Designing a minibinder against a Prochlorococcus marinus acyl-CoA thioesterase

How do you get a small protein to grip a surface that is part exposed β-strand and part helix? The strand offers backbone hydrogen bonds, while the side chains around it mix hydrocarbon, histidine rings and charges. That is the problem posed by this site on the acyl-CoA thioesterase of Prochlorococcus marinus. Every structure and binding effect here is calculated, not measured.

Here is the target: MKSIKREDFLHLQRTVRFGDTDAAGVIHFHHLLRWCHEAWEESLENYGLQAVEIFPSSKDLAVDLSIALPIVHCEADFFSPIRISEKLAIELCPVRLDISSFEVQYKFQSDRSNVAVALIRHRSINPDTRSLCELPNKIHLWLESAAVNHGISSL

And here is our 65-residue starting binder: HRRRYRFIFRFPGDFFDFYDLLHLIYGVERRIKRYLRRDEKSSSASHERFRFDAESQELALEFYS

Modelled complex:
């Protein structure tokens, strides 16, 4: 398990479409949250996780989801307006907080200028009891692979 | 220097899935827009900073006009 490079799952792109913009031109926060969540989903998929392993997708009786990852904190700062047809480069920096929690920082760039930053913190719970539980092992692996490798082998 | 506006909202609950949080944020943005329209001197306001925290049960928006 060593051929997956951080660039392959921590650097993503999104083109801003008409449906991403409000006709009044004011609603940026809920779109930014959606863009962050979609980038995280894409990061997991690029890493090799199937969406159905983490997120509910249907009432399939053969599928038993043992965890949920609700949002307990988020924040965002906007530095520049974001316009339709802009191509955004999105950099993810996931950080483990403890055995049940992690957060992801998102940097949004357009033409090498930072246009926004965001942070979303997730907590793992059992969806039936709503009590805290340990992060899924595949999320632990994703977090470990996302950490900056710190080869101590260079002298 | 531009005038800063800050709105703080409190809400019940201890965690939100993605869609619940989106719905909450959308509702808050609609209320802010209604408030600003009543003050006809408000120009095009943009959200510049957002914060949501389930433990403190606060949602805050900060913008300039």
């Amino acid at each position: 398990m060593k051929s997956i490079k951080r660039e392959d799952f921590l650097h993503l792109q999104r083109t801003v479409r008409f449906g991403d913009t409000d006709a009044a031109g004011v609603i940026h926060f809920h779109h930014l949250l959606r863009w962050c969540h979609e980038a995280w989903e894409e990061s997991l998929e690029n890493y090799g996780l199937q969406a159905v392993e983490i997120f509910p997708s249907s009432k399939d009786l053969a599928v038993d989801l043992s965890i949920a990852l609700p949002i307990v904190h988020c924040e965002a700062d906007f530095f520049s307006p974001i316009r339709i047809s802009e191509k955004l480069a999105i950099e993810l920096c996931p950080v483990r907080l403890d055995i049940s929690s992690f957060e992801v920082q998102y940097k949004f760039q357009s033409d090498r200028s930072n246009v926004a930053v965001a942070l979303i913190r997730h907590r793992s719970i059992n969806p039936d009891t709503r009590s805290l539980c340990e992060l899924p092992n595949k999320i632990h692996l994703w977090l470990e692979s996302a950490a900056v490798n710190h080869g101590i082998s260079s002298l | 220097h531009r005038r800063r506006y800050r709105f703080i909202f409190r809400f019940p609950g201890d965690f939100f899935d993605f869609y619940d949080l989106l719905h909450l944020i959308y509702g808050v943005e609609r209320r802010i827009k209604r408030y600003l329209r009543r003050d006809e001197k408000s120009s095009s306001a943009s959200h510049e900073r957002f914060r949501f925290d389930a433990e403190s049960q606060e949602l805050a928006l900060e913008f300039y006009s």

The binder lays its second strand along target residues 72 to 78, and its first helix against the target's helix. Replacements are always in the binder, and each variant is built on, and compared with, the best design so far, the incumbent.

We begin with p.Glu48Val, in the second strand, where the glutamate makes only a backbone hydrogen bond with the target's Phe78. Should this replacement be made, recognition of the target is predicted to improve. Valine keeps that bond and also rests against Phe78. A branched, nonpolar side chain probably suits both the strand and its aromatic neighbor. We carry it forward.

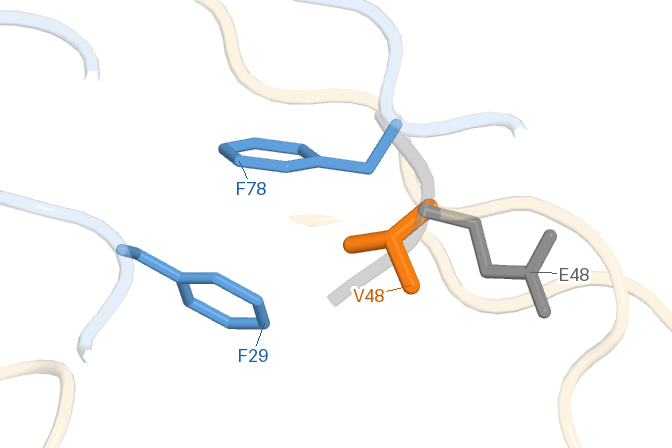
Here p.Glu48Val is shown near the target's Phe29 and Phe78, with the old side chain gray, the new one orange and target residues blue. In every panel, a dashed line is a polar contact in that particular model; some don't hold up in repeat predictions, and the text doesn't count them.

Next comes p.Leu61Phe, in the third strand, where leucine touches the target's Phe29. Swapped into the incumbent, it boosts computed binding. The partner is still Phe29, so the gain may come from a broader, ring-against-ring contact. It joins Val48 in the incumbent.

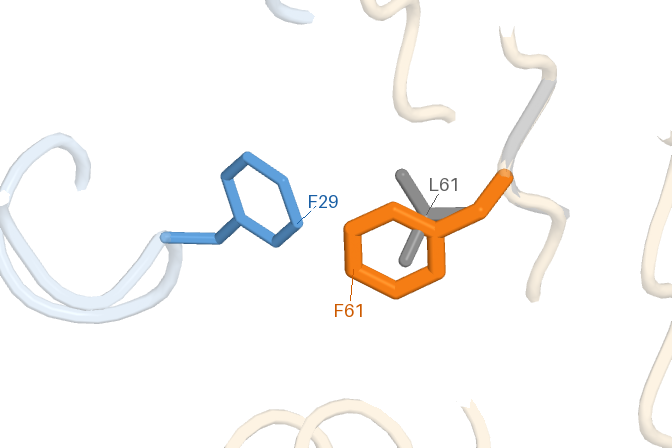
The p.Leu61Phe replacement beside the target's Phe29.

Now take p.Phe18Thr + p.Arg49Glu. The helical Phe18 lies against the target's Leu33, Arg34, His37 and Ile71, while Arg49, in the second strand, forms a salt bridge with the target's Asp77. The pair is predicted to be strongly unfavorable for binding. Threonine reaches only His37, with which it hydrogen-bonds, and glutamate puts a negative charge beside Asp77. Lost nonpolar cover and repulsion are both plausible causes, and we cannot separate them.

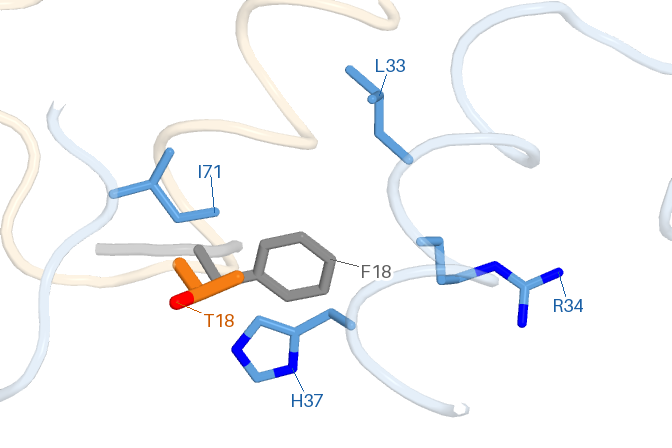
The p.Phe18Thr replacement with the target's Leu33, Arg34, His37 and Ile71.

In p.Arg49Lys + p.Phe50Tyr, that salt-bridging arginine changes along with its neighbor, which touches the target's Leu33, Cys74 and Ala76. This variant is expected to keep roughly the incumbent's affinity. Lysine stays against Asp77 without the bridge. Tyrosine shifts toward the target's Phe29 and Phe78, keeps touching Ala76, and hydrogen-bonds to the Phe29 backbone. Gains and losses may cancel, and the incumbent stands.

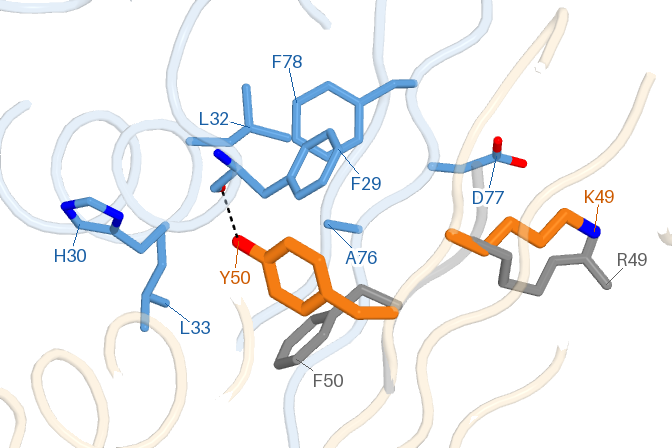
The p.Arg49Lys + p.Phe50Tyr pair among target residues including Phe29, Leu33, Ala76, Asp77 and Phe78.

With p.Asp14Asn we move to a loop, where the aspartate forms a salt bridge with the target's Arg130. The variant is predicted to bind about as well as the incumbent. Asparagine finds no lasting partner, so that bridge seems to be worth little.

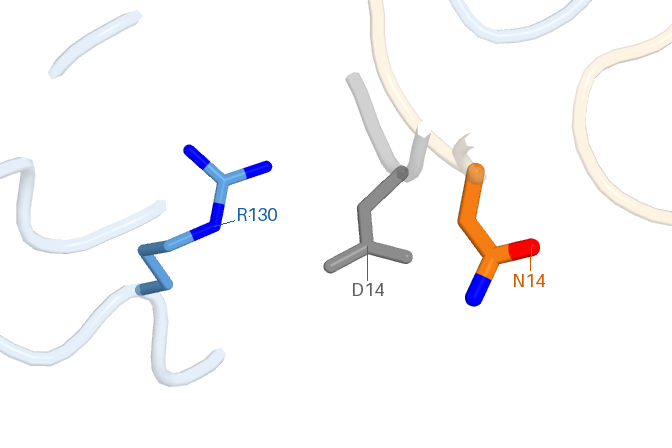
The p.Asp14Asn replacement near the target's Arg130.

Just past the second strand is p.Ala54Val. Alanine touches the target's Val72 and shares a backbone hydrogen bond with it. Introduce valine and what you get is no real shift in modelled binding. Both contacts persist, and the added carbons find no new partner.

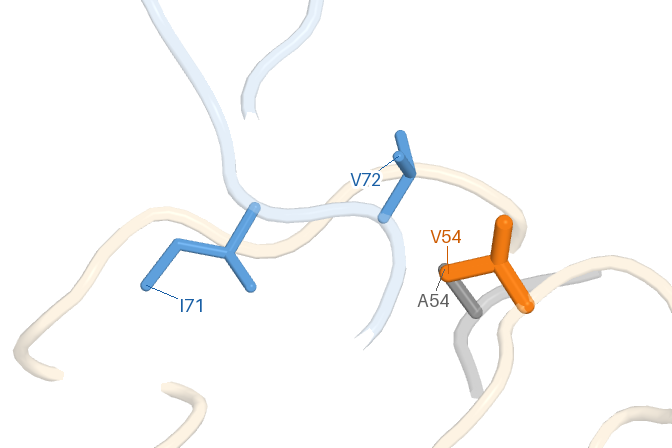
The p.Ala54Val replacement beside the target's Ile71 and Val72.

Consider p.Glu29Lys + p.Phe61Trp. The binder's helical Glu29 lies against the target's His28 and Phe29, and hydrogen-bonds to His30 and to the backbone of Phe29 and His30. Phe61 also touches Phe29. Should both replacements be made, recognition is predicted to deteriorate. Lysine loses those hydrogen bonds, and both new side chains only graze the target. Either could be responsible, and neither is kept.

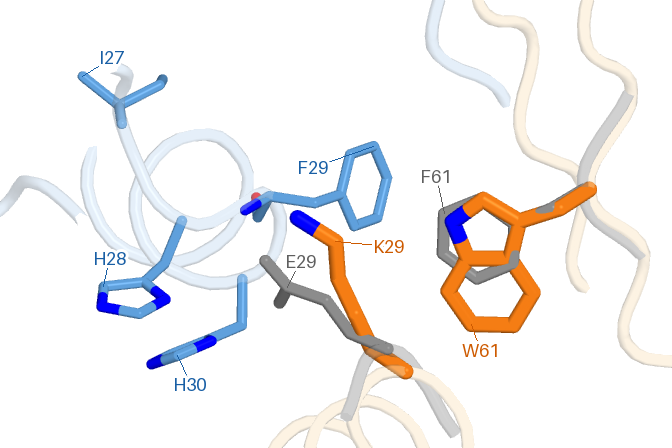
The p.Glu29Lys + p.Phe61Trp pair around the target's His28, Phe29 and His30.

Then we have p.Phe18Ala + p.Phe52Glu. Phe18 covers the target's patch around Leu33 and His37, and Phe52, in the second strand, lies against its His73 and Cys74, with backbone hydrogen bonds to both. Swapped into the incumbent, the pair severely impairs predicted binding. The binder can no longer be placed reliably, so we have no new contacts to read. Removing both hydrophobic rings presumably costs too much, though the share of each is unknown.

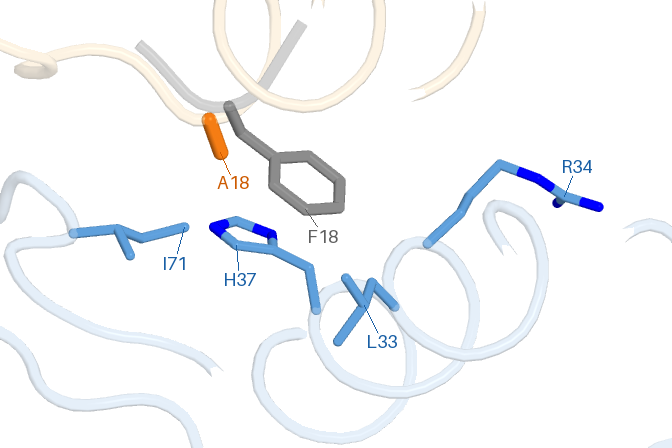
The p.Phe18Ala replacement with the target's Leu33, Arg34, His37 and Ile71.

The combination p.Glu29Lys + p.Arg51Met revisits the hydrogen-bonding glutamate and changes a strand arginine that touches the target's His73. It is computed to be unfavorable for binding. Methionine still touches His73, but lysine retains only a hydrogen bond to His30. Both variants with Lys29 fall behind, which suggests, without isolating it, that the carboxylate matters: it can accept hydrogen bonds from backbone amides, and lysine's ammonium group cannot.

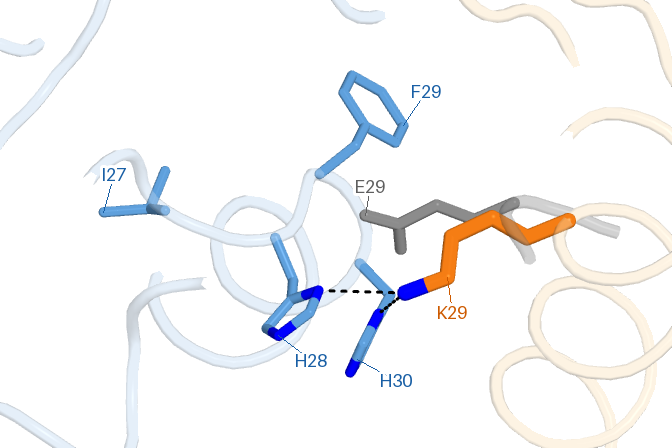
The p.Glu29Lys replacement beside the target's His28, Phe29 and His30.

In p.Phe16Leu, the outgoing loop residue only brushes the target's Pro70. The variant should, by calculation, hold the incumbent's affinity. Leucine makes no persistent contact, and the ring apparently had little to contribute.

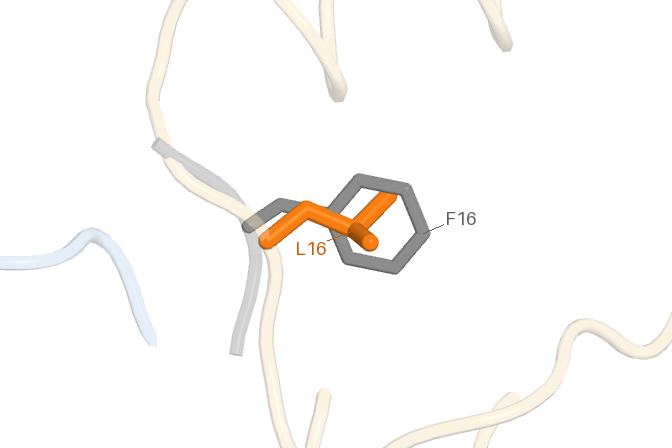
The p.Phe16Leu replacement, with no target residue near enough to draw.

With p.Arg51Glu, we reverse the charge of the residue resting on the target's His73. This variant is predicted to bind about as avidly as the incumbent. Glutamate touches His73 and the like-charged Glu75, while the binder's Arg49 gains a salt bridge to Glu75, perhaps compensating. This tolerance casts further suspicion on Lys29 in the pair with Met51.

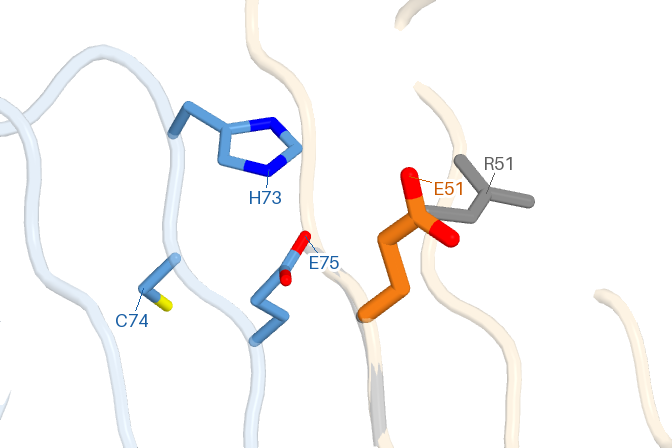
The p.Arg51Glu replacement with the target's His73, Cys74 and Glu75.

At the end of that strand is p.Asp53Glu, where aspartate hydrogen-bonds to the target's His73. Introduce the extra methylene and you get a decline in predicted binding. The hydrogen bond survives. Elsewhere, the target's Phe29 trades contact with the binder's Phe63 for Phe50, but the contacts offer no clear explanation. Aspartate stays.

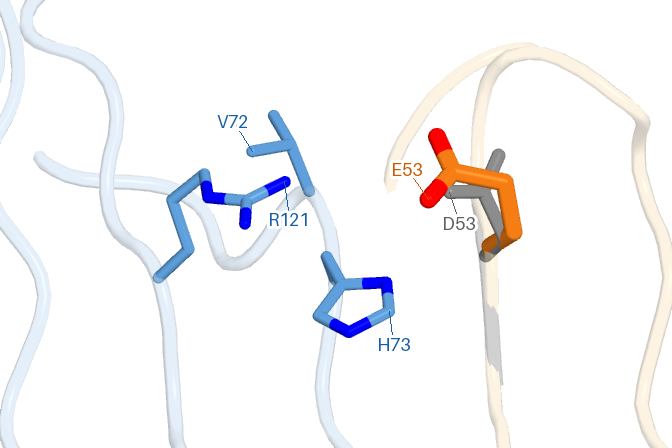
The p.Asp53Glu replacement near the target's Val72, His73 and Arg121.

The same lengthening, as p.Asp14Glu, alters the loop residue paired with the target's Arg130. Should it be made, recognition is expected to continue essentially unaltered. Glutamate keeps the charge but not the salt bridge, which again looks dispensable.

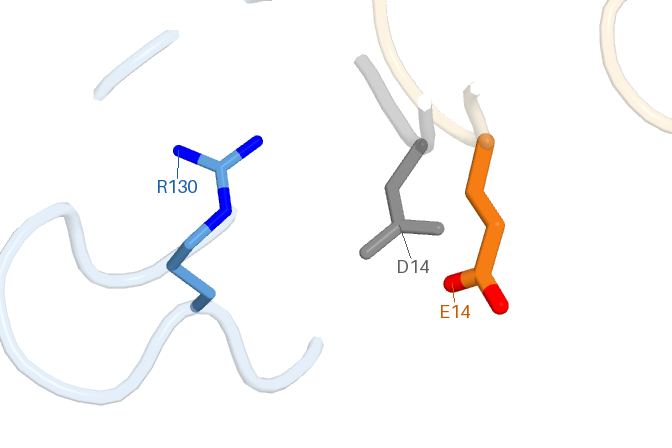
The p.Asp14Glu replacement near the target's Arg130.

Now take p.Phe18Ile + p.Phe50Leu. The first ring touches the target's Leu33, Arg34, His37 and Ile71, and the second its Leu33, Cys74 and Ala76. Swapped into the incumbent, the pair boosts predicted binding. Isoleucine retains His37 and Ile71, and leucine only the backbone hydrogen bond to Ala76. Meanwhile, the binder's Ile25 reaches Leu33, and its Phe52 reaches the target's Ile71 and Val72. Smaller side chains that remain hydrophobic may let these neighbors settle closer. The credit belongs to the pair, and both enter the incumbent.

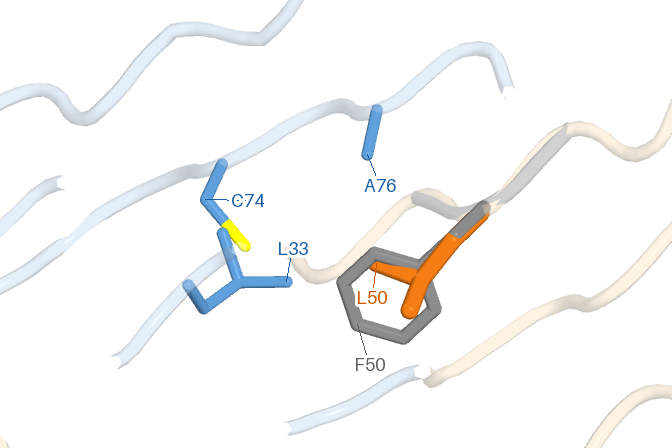
The p.Phe50Leu replacement with the target's Leu33, Cys74 and Ala76.

The p.Ser44His replacement falls on a loop serine with no regular target partner. It is modelled as neutral for binding. Histidine finds no partner either, which probably explains the indifference.

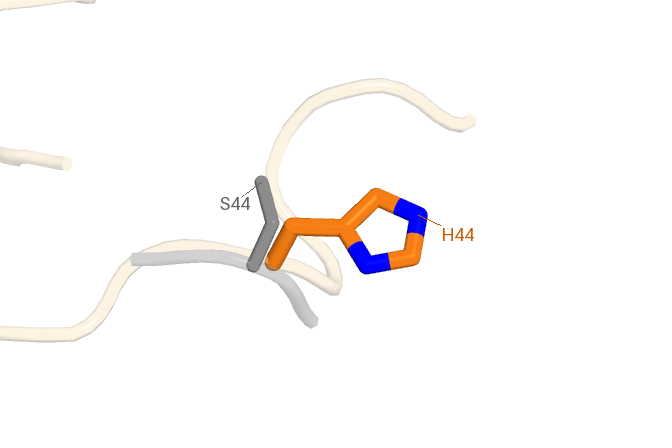
The p.Ser44His replacement, with no target residue close enough to show.

With p.Ala54Phe, we return to the alanine against the target's Val72. The variant is expected to match the incumbent's affinity. Like valine before it, phenylalanine keeps the backbone hydrogen bond and the Val72 contact, so size seems to matter little here.

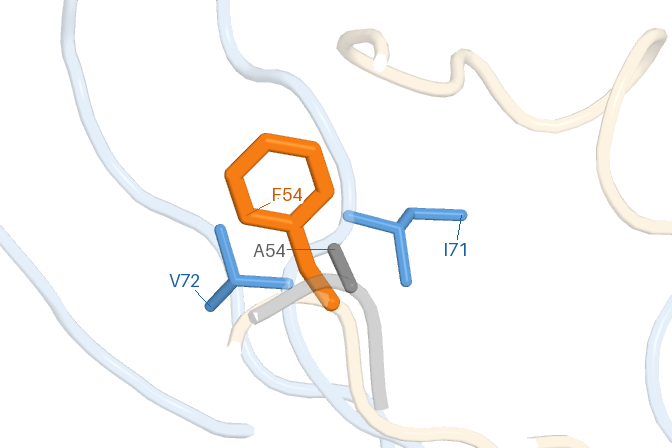
The p.Ala54Phe replacement beside the target's Ile71 and Val72.

In p.Gly13Asp + p.Ser44His, neither original loop residue has a stable contact with the target. This variant is predicted to bind about as well as the incumbent. Both new side chains likewise stay unengaged, apparently outside the interface.

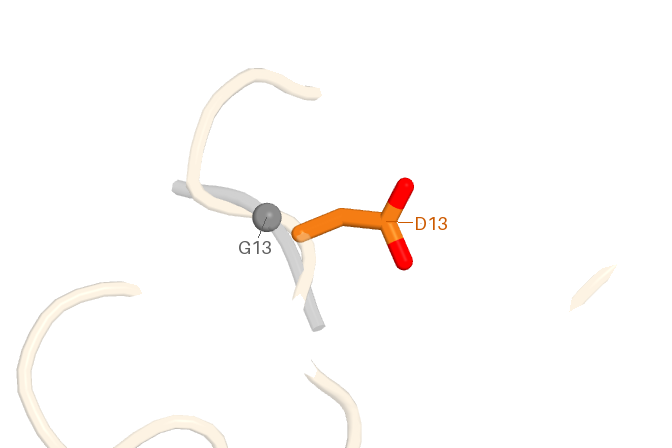
The p.Gly13Asp replacement, with no target residue in drawing range.

The pair p.Tyr26Glu + p.Ser44His combines that same loop change with one in the helix, where tyrosine touches the target's His28 and His30. Introduce both and you get no appreciable shift in computed binding. Glutamate keeps His30 and loses His28. Since His44 alone is neutral, the tyrosine ring appears optional.

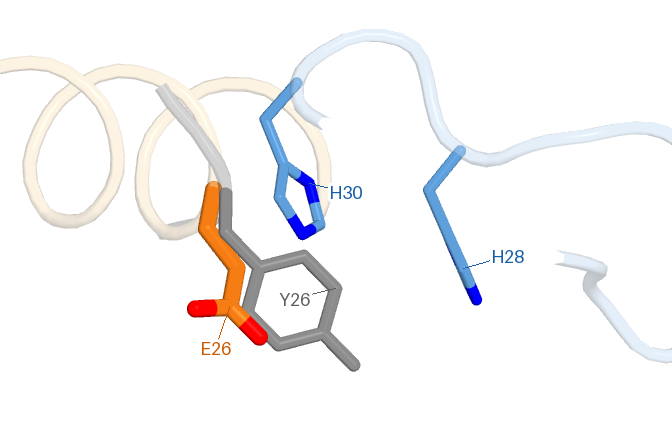
The p.Tyr26Glu replacement beside the target's His28 and His30.

That leaves p.Phe18Ile + p.Glu48Val + p.Phe50Leu + p.Leu61Phe as our best design, with a confidently modelled interface and far better predicted binding than the start.

Its sequence is: HRRRYRFIFRFPGDFFDIYDLLHLIYGVERRIKRYLRRDEKSSSASHVRLRFDAESQELAFEFYS

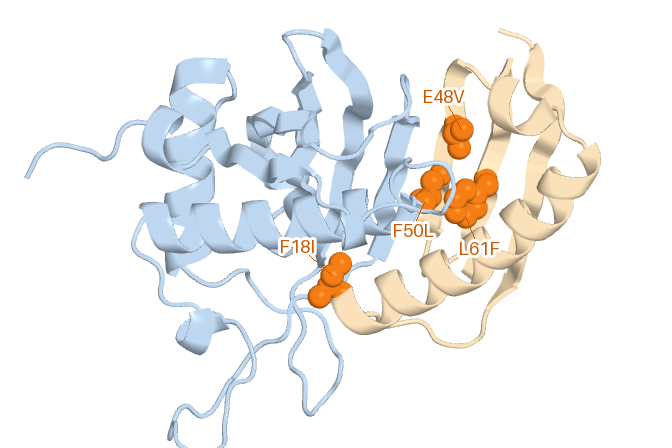
The final complex, with the target pale blue, the binder pale orange and side chains that differ from the start as orange spheres.

So what does this target want? The predictions favor a strand whose backbone, at binder positions 48, 50, 52 and 54, pairs with the target's Phe78, Ala76, Cys74 and Val72. Around it they favor nonpolar side chains: valine at 48 against Phe78, phenylalanine at 61 against Phe29, and isoleucine at 18 together with leucine at 50. The binder's Phe52 stays against target residues 71 to 74, while its Leu21, Leu22 and Ile25, never varied, add further nonpolar contact.

Among polar positions, the predictions favor keeping the binder's Glu29 at the target's Phe29 and His30, its Asp53 at His73, and a positive residue at 49 facing Asp77. Binder positions 13, 14, 16, 26, 44, 51 and 54 tolerate the replacements tried. The predictions argue against glutamate at 53 and, on the evidence of paired changes only, against lysine at 29, tryptophan at 61, alanine or threonine at 18, and negative charge at 49 or 52.